The target is small ribosomal subunit protein bS16c.

Target sequence: MVKLRLKRCGRKQRAAVYRIIAIDVRSRREGRDLRKVGFYDPIKNQTYLNVPAILYFLEKGAQPTGTVHDILKKAGVFTELHLNQ

Starting minibinder sequence: GDDSDYKYFIHLIKPSPEEQREYAKANGDKEEDLEKSARLKLKPGMRAVVNIKRKKGKYSLMIRIKSKEEPSEEEAYRIMEKGKKAALKALQ

Modelled complex:
Amino acid sequence: MVKLRLKRCGRKQRAAVYRIIAIDVRSRREGRDLRKVGFYDPIKNQTYLNVPAILYFLEKGAQPTGTVHDILKKAGVFTELHLNQ
Amino acid sequence: GDDSDYKYFIHLIKPSPEEQREYAKANGDKEEDLEKSARLKLKPGMRAVVNIKRKKGKYSLMIRIKSKEEPSEEEAYRIMEKGKKAALKALQ
Repeated sequence: MVKLRLKRCGRKQRAAVYRIIAIDVRSRREGRDLRKVGFYDPIKNQTYLNVPAILYFLEKGAQPTGTVHDILKKAGVFTELHLNQ
Repeated sequence: GDDSDYKYFIHLIKPSPEEQREYAKANGDKEEDLEKSARLKLKPGMRAVVNIKRKKGKYSLMIRIKSKEEPSEEEAYRIMEKGKKAALKALQ
């Protein structure tokens, strides 16, 4: 099963920047992030989305976590998904 | 090429409390909800439009980027800053 989730990347003293990643949660190997599809900077309150990559994983059944789901909803990505089906 | 060669990227920006006050001042402290857009001047092969909305007293920005290649993280931050400035100018 592939999930779209936030992954913290950065030093604790520097506000953490999160990557939005596609990850196969059934794999046992460390660092098996399939692909980075965006990032979220909570200090600057800025989110970046690679829409083609996100649509690819959603069409393959990837499950976004609650926070990623809200981000994608606000961006209108789910509307784009329905138009491309 | 044409638009079929372009990839699509989105920035969502929630302005800080200080930025919220700047946008409100630029809008003349008007209370009405609004939506405005502005084009960003970016390098060849990259186009973007910032959309700024005011709803329930708060501003939010969305930048829609069409680009032949994915922007780097550094480029993405520069585009976000350009979008914040363009949105401010669009309100004035």

Every structure and binding outcome here comes from a computed prediction, and none from a measurement.

## Trial 1: binder position 14

Changing lysine 14 to aspartate improves predicted affinity over the starting design. This residue, on the binder's first strand, makes a backbone hydrogen bond with target Asn45 before and after the mutation. Aspartate adds a salt bridge to target Lys74, so the gain plausibly comes from placing a negative charge where two positive charges were near each other. The mutant becomes the baseline, the design on which further mutations are tried.

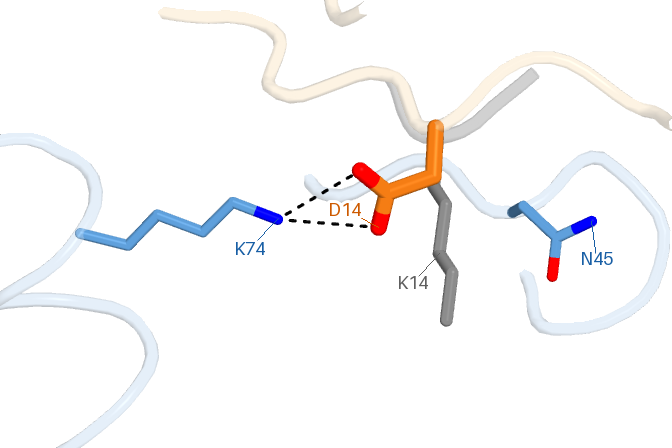
Lysine 14 to aspartate beside target Asn45 and Lys74, with the old side chain gray, the new one orange and target residues blue. Here and below, any dashes link polar atoms that lie close in one sampled model; the text follows the consensus of the predictions, so the two can differ.

## Trial 2: binder position 70

It seems that glutamate 70 to valine, placed in the baseline, is unfavorable to predicted binding. The loop glutamate hydrogen-bonds to target Asn50, whereas valine has no polar side-chain group and finds no lasting partner. Binder Ile13 also loses contact with target Gln46. The missing hydrogen bond is a likely cost, and Glu70 stays.

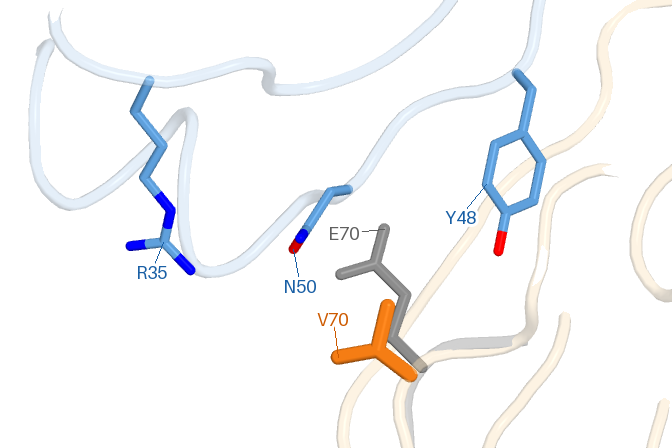
Glutamate 70 to valine, with target Arg35, Tyr48 and Asn50.

## Trial 3: binder position 65

For isoleucine 65 to tryptophan, the predicted effect on binding is unfavorable. Isoleucine, on the fourth strand, only grazes target Tyr48, and tryptophan makes no stable target contact. Elsewhere, binder Tyr8, Leu12 and Glu70 gain contacts, while binder His11 loses a hydrogen bond to target Gln46 and binder Met80 leaves target Lys44. The large ring may displace its neighbors, though these mixed changes give no clear cause. The mutation is dropped.

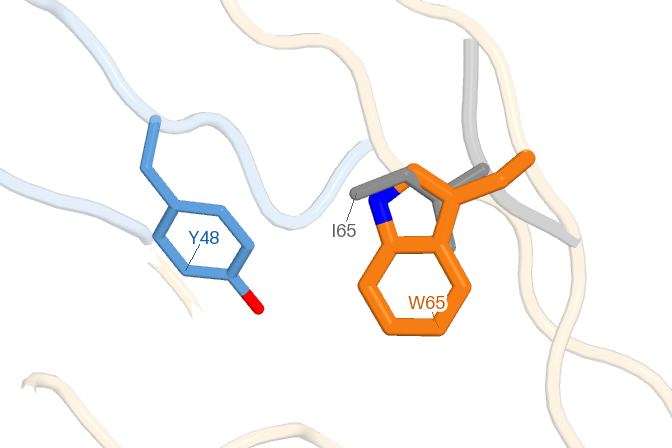
Isoleucine 65 to tryptophan, with target Tyr48.

## Trial 4: binder position 10

It would seem that isoleucine 10 to tryptophan leaves modelled affinity lower than the baseline's. This first-strand position keeps its backbone hydrogen bond with target Leu49 and its contact with Val51, and the ring reaches farther to target Ala75, Val77 and Glu80. Touching more of the target does not help, perhaps because a broad, rigid ring fits this largely aliphatic patch less well than a branched side chain. Ile10 stays.

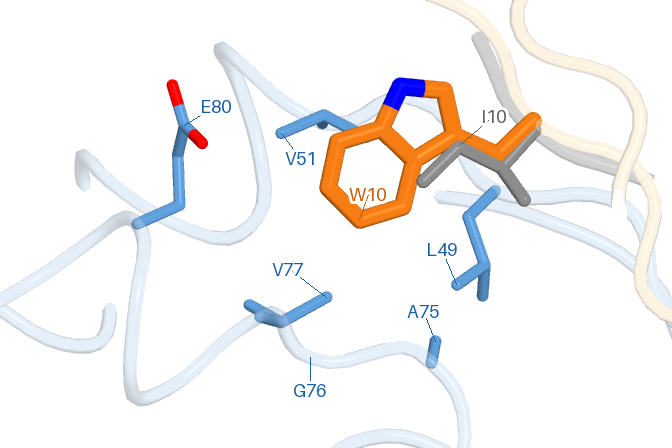
Isoleucine 10 to tryptophan, with target Leu49, Val51, Ala75, Gly76, Val77 and Glu80.

## Trial 5: binder position 11

If the binder takes on histidine 11 to isoleucine, its engagement with the target is predicted to be enhanced. Isoleucine gives up histidine's hydrogen bond to target Gln46 but still rests against target Tyr48. Binder Glu70 gains a hydrogen bond to that tyrosine, binder Met80 trades target Lys44 for Phe39, and binder Tyr77 loses its packing against target Asp41 and Lys44.

Side chains that branch at the beta carbon favor extended backbones, so isoleucine may steady the first strand where it pairs with the target. The mutation joins Asp14 in the baseline.

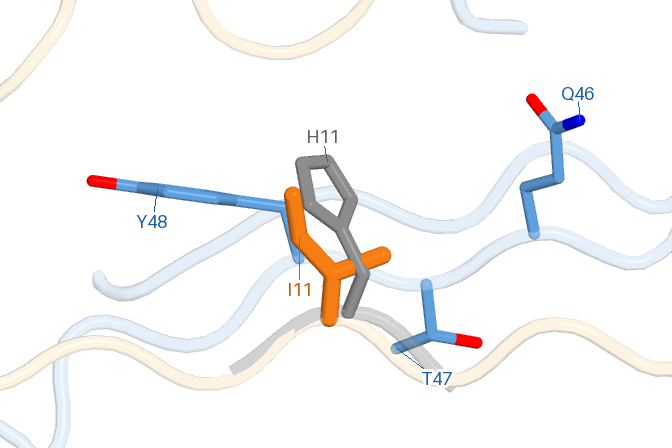
Histidine 11 to isoleucine, with target Gln46, Thr47 and Tyr48.

## Trial 6: binder position 80

With methionine 80 to leucine, computed affinity is diminished versus the baseline. From the second helix, methionine touches both Phe39 and Gln46 of the target, while leucine keeps only Gln46. Binder Ile13 also loses target Gln46, although binder Leu12 gains target Thr47. Methionine's longer, flexible chain probably reaches the aromatic ring in a way leucine cannot. Met80 is kept.

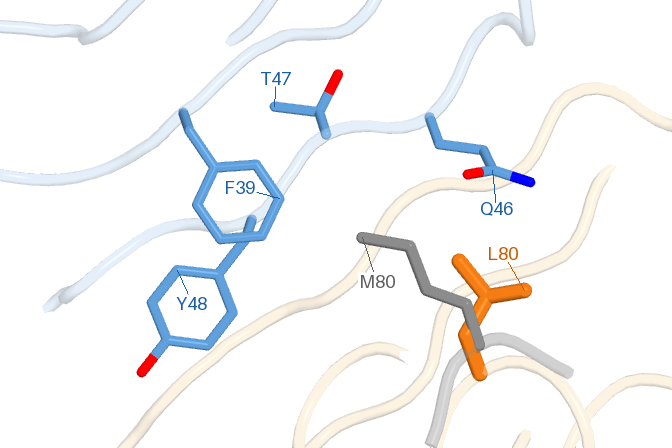
Methionine 80 to leucine, with target Phe39, Gln46, Thr47 and Tyr48.

## Trial 7: binder position 11

Isoleucine 11 to tyrosine, placed in the baseline, seems strongly unfavorable to predicted binding. Either residue lies against target Tyr48, but with tyrosine present, binder Ala76 loses its own contact with that ring. A new contact between binder Leu12 and target Thr47 does not compensate. The larger side chain may crowd the place where the binder's strand and helix meet the target, and it also gives up beta branching. Ile11 stays.

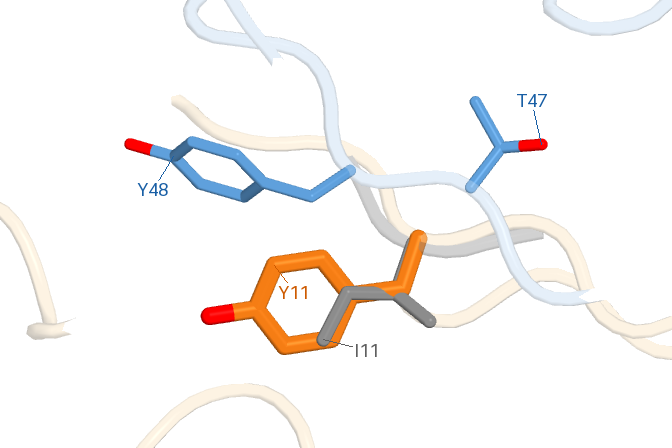
Isoleucine 11 to tyrosine, with target Thr47 and Tyr48.

## Trial 8: binder position 9

For phenylalanine 9 to tryptophan, the prediction shows essentially no effect on binding. The new first-strand ring keeps target Tyr48 and Asn50 as partners, adds Pro52 and hydrogen-bonds to Asn50. Binder Lys7 also meets target Pro52, while binder Tyr8 gains a hydrogen bond to target Glu80 but loses its backbone bond with target Val51. The added contacts may be offset by weaker strand pairing. The baseline keeps Phe9.

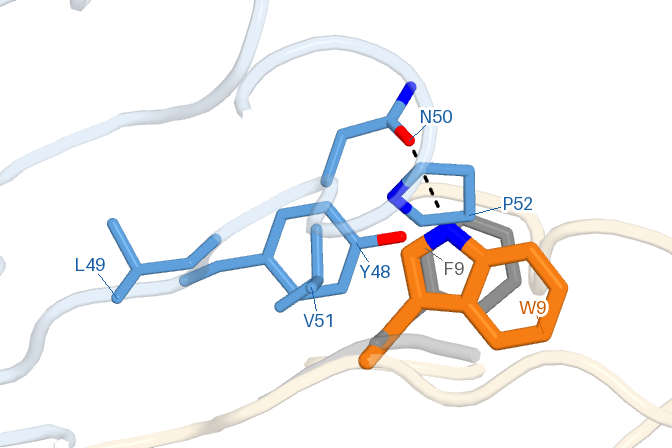
Phenylalanine 9 to tryptophan, with target Tyr48, Leu49, Asn50, Val51 and Pro52.

## Trial 9: binder position 11

It would seem that isoleucine 11 to threonine leaves predicted affinity about where it was. Threonine maintains the contact with target Tyr48, and binder Leu12 picks up target Thr47. Threonine is more polar than isoleucine but shares its beta branch, and both fare better than histidine or tyrosine. This suggests that compact, branched shape matters more here than hydrophobicity alone. Ile11 remains.

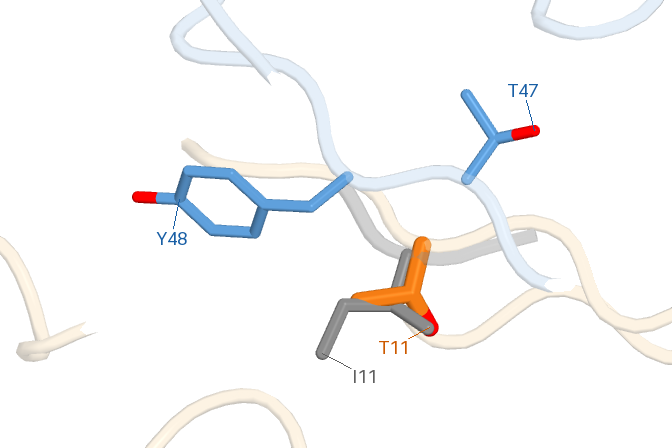
Isoleucine 11 to threonine, with target Thr47 and Tyr48.

## Trial 10: binder position 2

If the binder takes on aspartate 2 to glutamate, its engagement with the target is expected to be preserved. Neither residue makes a persistent target contact from this loop near the start of the chain. The mutation keeps the charge and adds only a methylene group away from the interface. It is not carried forward.

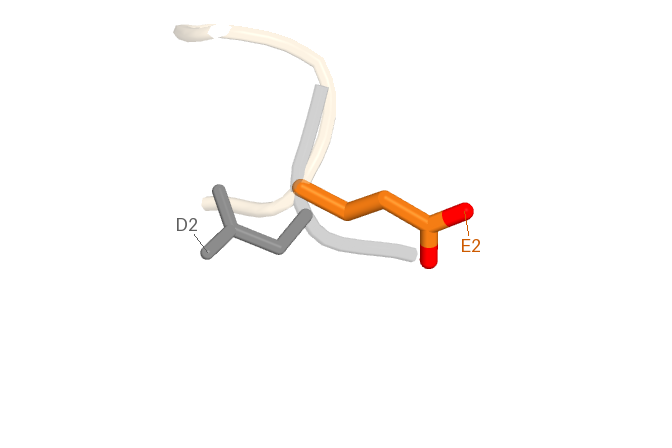
Aspartate 2 to glutamate, with no target residue near enough to draw.

## Trial 11: binder position 77

With tyrosine 77 to lysine, the baseline's computed affinity is roughly retained. Tyrosine, on the second helix, leans on target Phe39 and hydrogen-bonds to target Asp41, and lysine holds neither contact. The contacts do not explain why this loss is tolerated, though they may simply contribute little. With no gain from the change, Tyr77 stays.

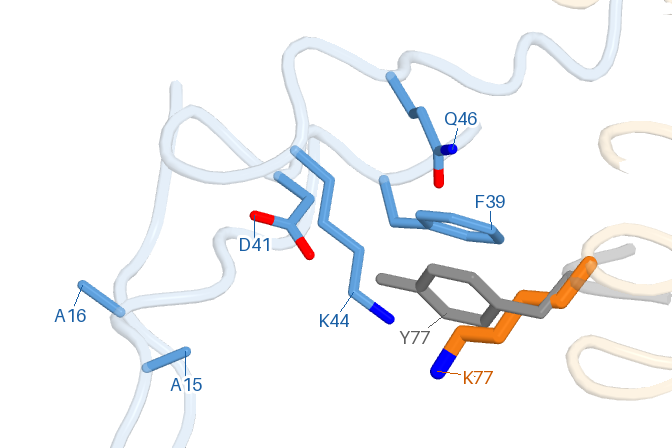
Tyrosine 77 to lysine, with target residues including Phe39, Asp41, Lys44 and Gln46.

## Trial 12: binder position 10

It seems that isoleucine 10 to histidine, introduced into the baseline, is highly unfavorable to modelled binding. Isoleucine nestles among target Leu49, Val51 and Ala75. Histidine keeps the backbone bond with Leu49, but its side chain meets only Val51, and binder Tyr8 loses its backbone bond with that valine. A flat, polar ring probably fills this hydrophobic patch poorly and loosens the neighboring strand pairing. The mutation is discarded.

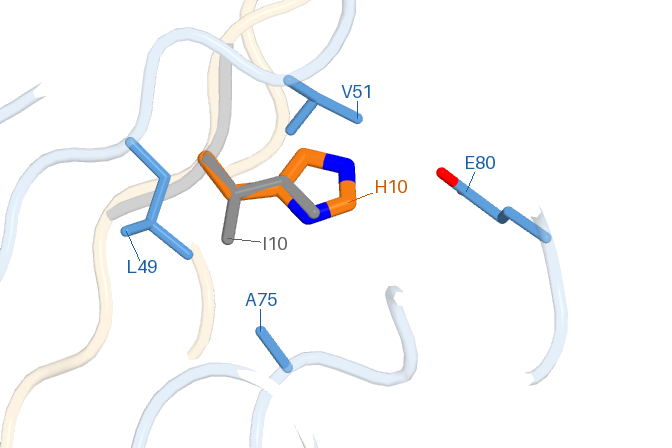
Isoleucine 10 to histidine, with target Leu49, Val51, Ala75 and Glu80.

## Trial 13: binder position 8

For tyrosine 8 to leucine, the predicted effect on binding is favorable. Leucine preserves this first-strand position's backbone hydrogen bond and packing with target Val51, and also touches target Glu80. Binder Lys7 settles against target Pro52, and binder Arg64 forms a salt bridge with Glu80. The smaller side chain may let this end of the interface close up while still covering the valine. Leu8 enters the baseline alongside Ile11 and Asp14.

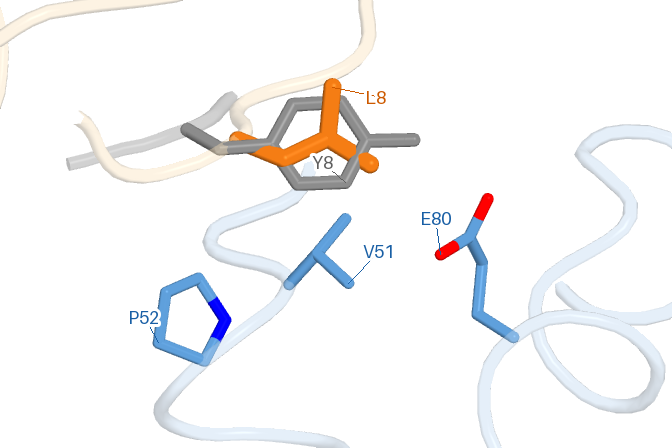
Tyrosine 8 to leucine, with target Val51, Pro52 and Glu80.

## Trial 14: binder position 10

Isoleucine 10 to phenylalanine would seem to leave computed affinity far below the baseline's. Phenylalanine retains the backbone bond and the contacts with target Leu49, Val51 and Ala75, and adds Val77. Binder Glu70 gains packing against target Tyr48, but binder Leu8 and Arg64 both lose their hold on target Glu80. Since phenylalanine is nonpolar too, the likely problem is the ring's size and shape. Ile10 is kept.

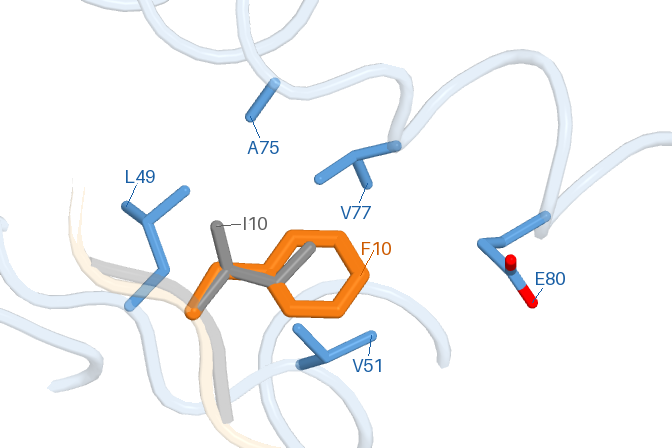
Isoleucine 10 to phenylalanine, with target Leu49, Val51, Ala75, Val77 and Glu80.

## Trial 15: binder position 76

If the binder takes on alanine 76 to tryptophan, its engagement with the target is predicted to be impaired. Both residues touch target Phe39 and Tyr48 from the second helix. With tryptophan, however, binder Glu73 and Tyr77 come away from Phe39, even as binder Leu12 gains target Thr47. Alanine's methyl group probably lets the helix lie close to these aromatic rings, whereas a bulky group props it away. Ala76 stays.

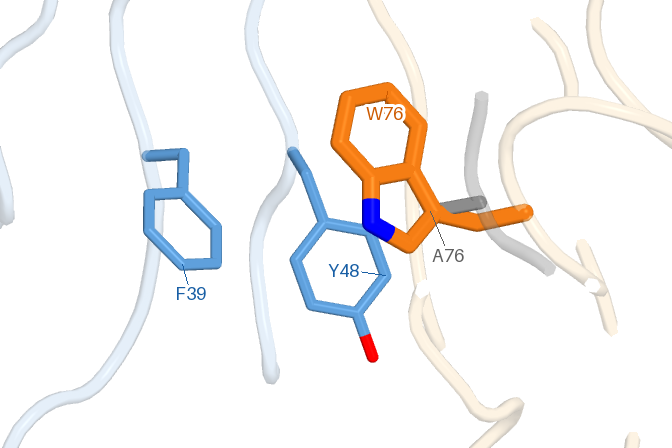
Alanine 76 to tryptophan, with target Phe39 and Tyr48.

## Trial 16: binder position 62

With methionine 62 to isoleucine, predicted affinity holds at about the baseline level. Methionine reaches from the fourth strand to target Ala75, while the shorter isoleucine only brushes target Lys74. Binder Leu12 gains a contact with target Thr47. Either that gain balances the loss or the methionine contact is worth little. The mutation is not adopted.

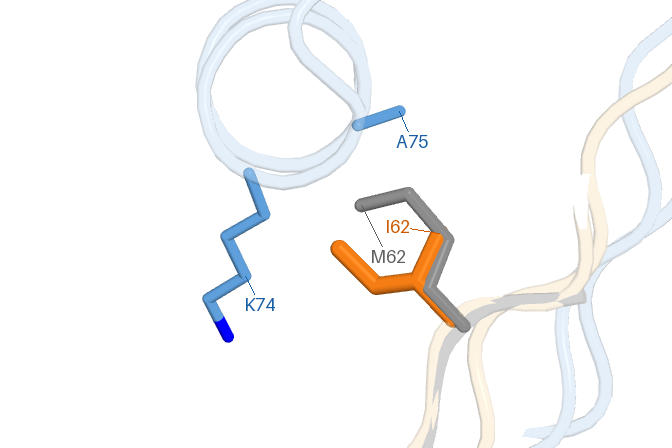
Methionine 62 to isoleucine, with target Lys74 and Ala75.

## Trial 17: binder position 62

It seems that methionine 62 to glycine, placed in the baseline, is inconsequential for predicted binding. Removing the side chain removes its contact with target Ala75, and nothing new appears elsewhere. Together with the isoleucine result, this suggests that the position contributes little to the interface. Met62 remains.

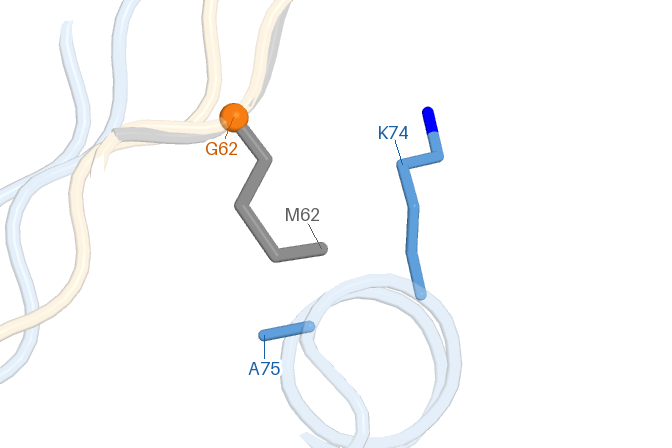
Methionine 62 to glycine, with target Lys74 and Ala75.

## Trial 18: binder position 10

For isoleucine 10 to tryptophan, now in a baseline carrying Leu8 and Ile11, the predicted effect on binding is strongly unfavorable. The ring spreads over target Val51, Ala75, Gly76, Val77 and Glu80 but gives up packing against Leu49, although the backbone bond survives. Binder Glu70 gains packing against target Tyr48, while binder Lys7 loses target Pro52 and the side chain of binder Leu8 loses target Val51 and Glu80.

The penalty is larger than in trial 4, possibly because the ring now disrupts contacts that arrived with Leu8. The mutation is dropped.

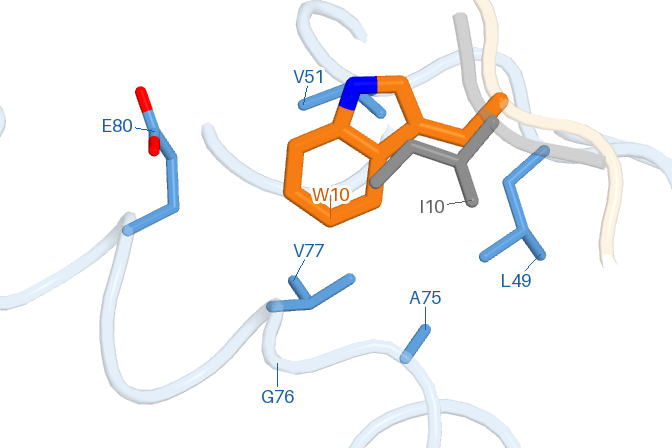
Isoleucine 10 to tryptophan, with target Leu49, Val51, Ala75, Gly76, Val77 and Glu80.

## The resulting design

The best design overall carries tyrosine 8 to leucine, histidine 11 to isoleucine and lysine 14 to aspartate. Its predicted binding is far better than the starting design's, and its interface is modelled with confidence.

Final sequence: GDDSDYKLFIILIDPSPEEQREYAKANGDKEEDLEKSARLKLKPGMRAVVNIKRKKGKYSLMIRIKSKEEPSEEEAYRIMEKGKKAALKALQ

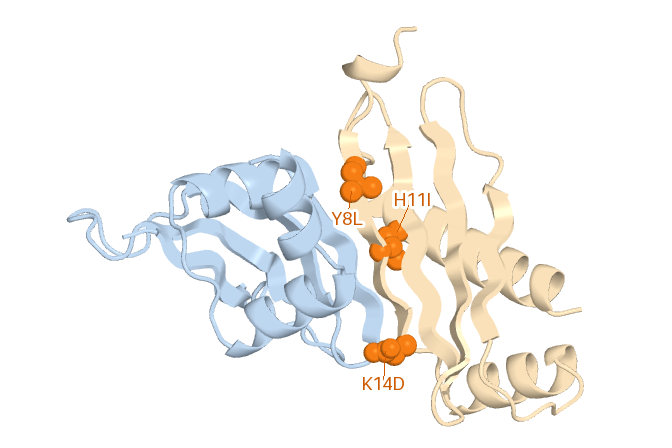
The whole final complex, with the target pale blue, the binder pale orange and side chains that differ from the start as orange spheres.

## What this target wants from a binder

The predictions favor a binder strand that pairs with the target, with binder positions 8, 10, 12 and 14 making backbone hydrogen bonds to target Val51, Leu49, Thr47 and Asn45, respectively. Along that strand, they prefer leucine to tyrosine at 8, isoleucine at 10 against target Leu49, Val51 and Ala75, and a compact beta-branched residue, isoleucine or threonine, at 11 against target Tyr48. Aspartate is favored over lysine at 14, although its salt bridge to target Lys74 does not persist in the final model, leaving that explanation tentative.

Beyond the strand, the predictions favor a small residue at binder position 76 against target Phe39 and Tyr48, methionine's reach at 80, and a hydrogen-bonding glutamate at 70 near target Asn50. Binder positions 2, 9, 62 and 77 tolerate the substitutions tried.

The main things to avoid are rings at binder positions 10 and 11 and tryptophan at 65 or 76. A larger side chain can touch more of this target and still lower predicted affinity, so the favored residues are those that fit while leaving the strand pairing and neighboring contacts in place.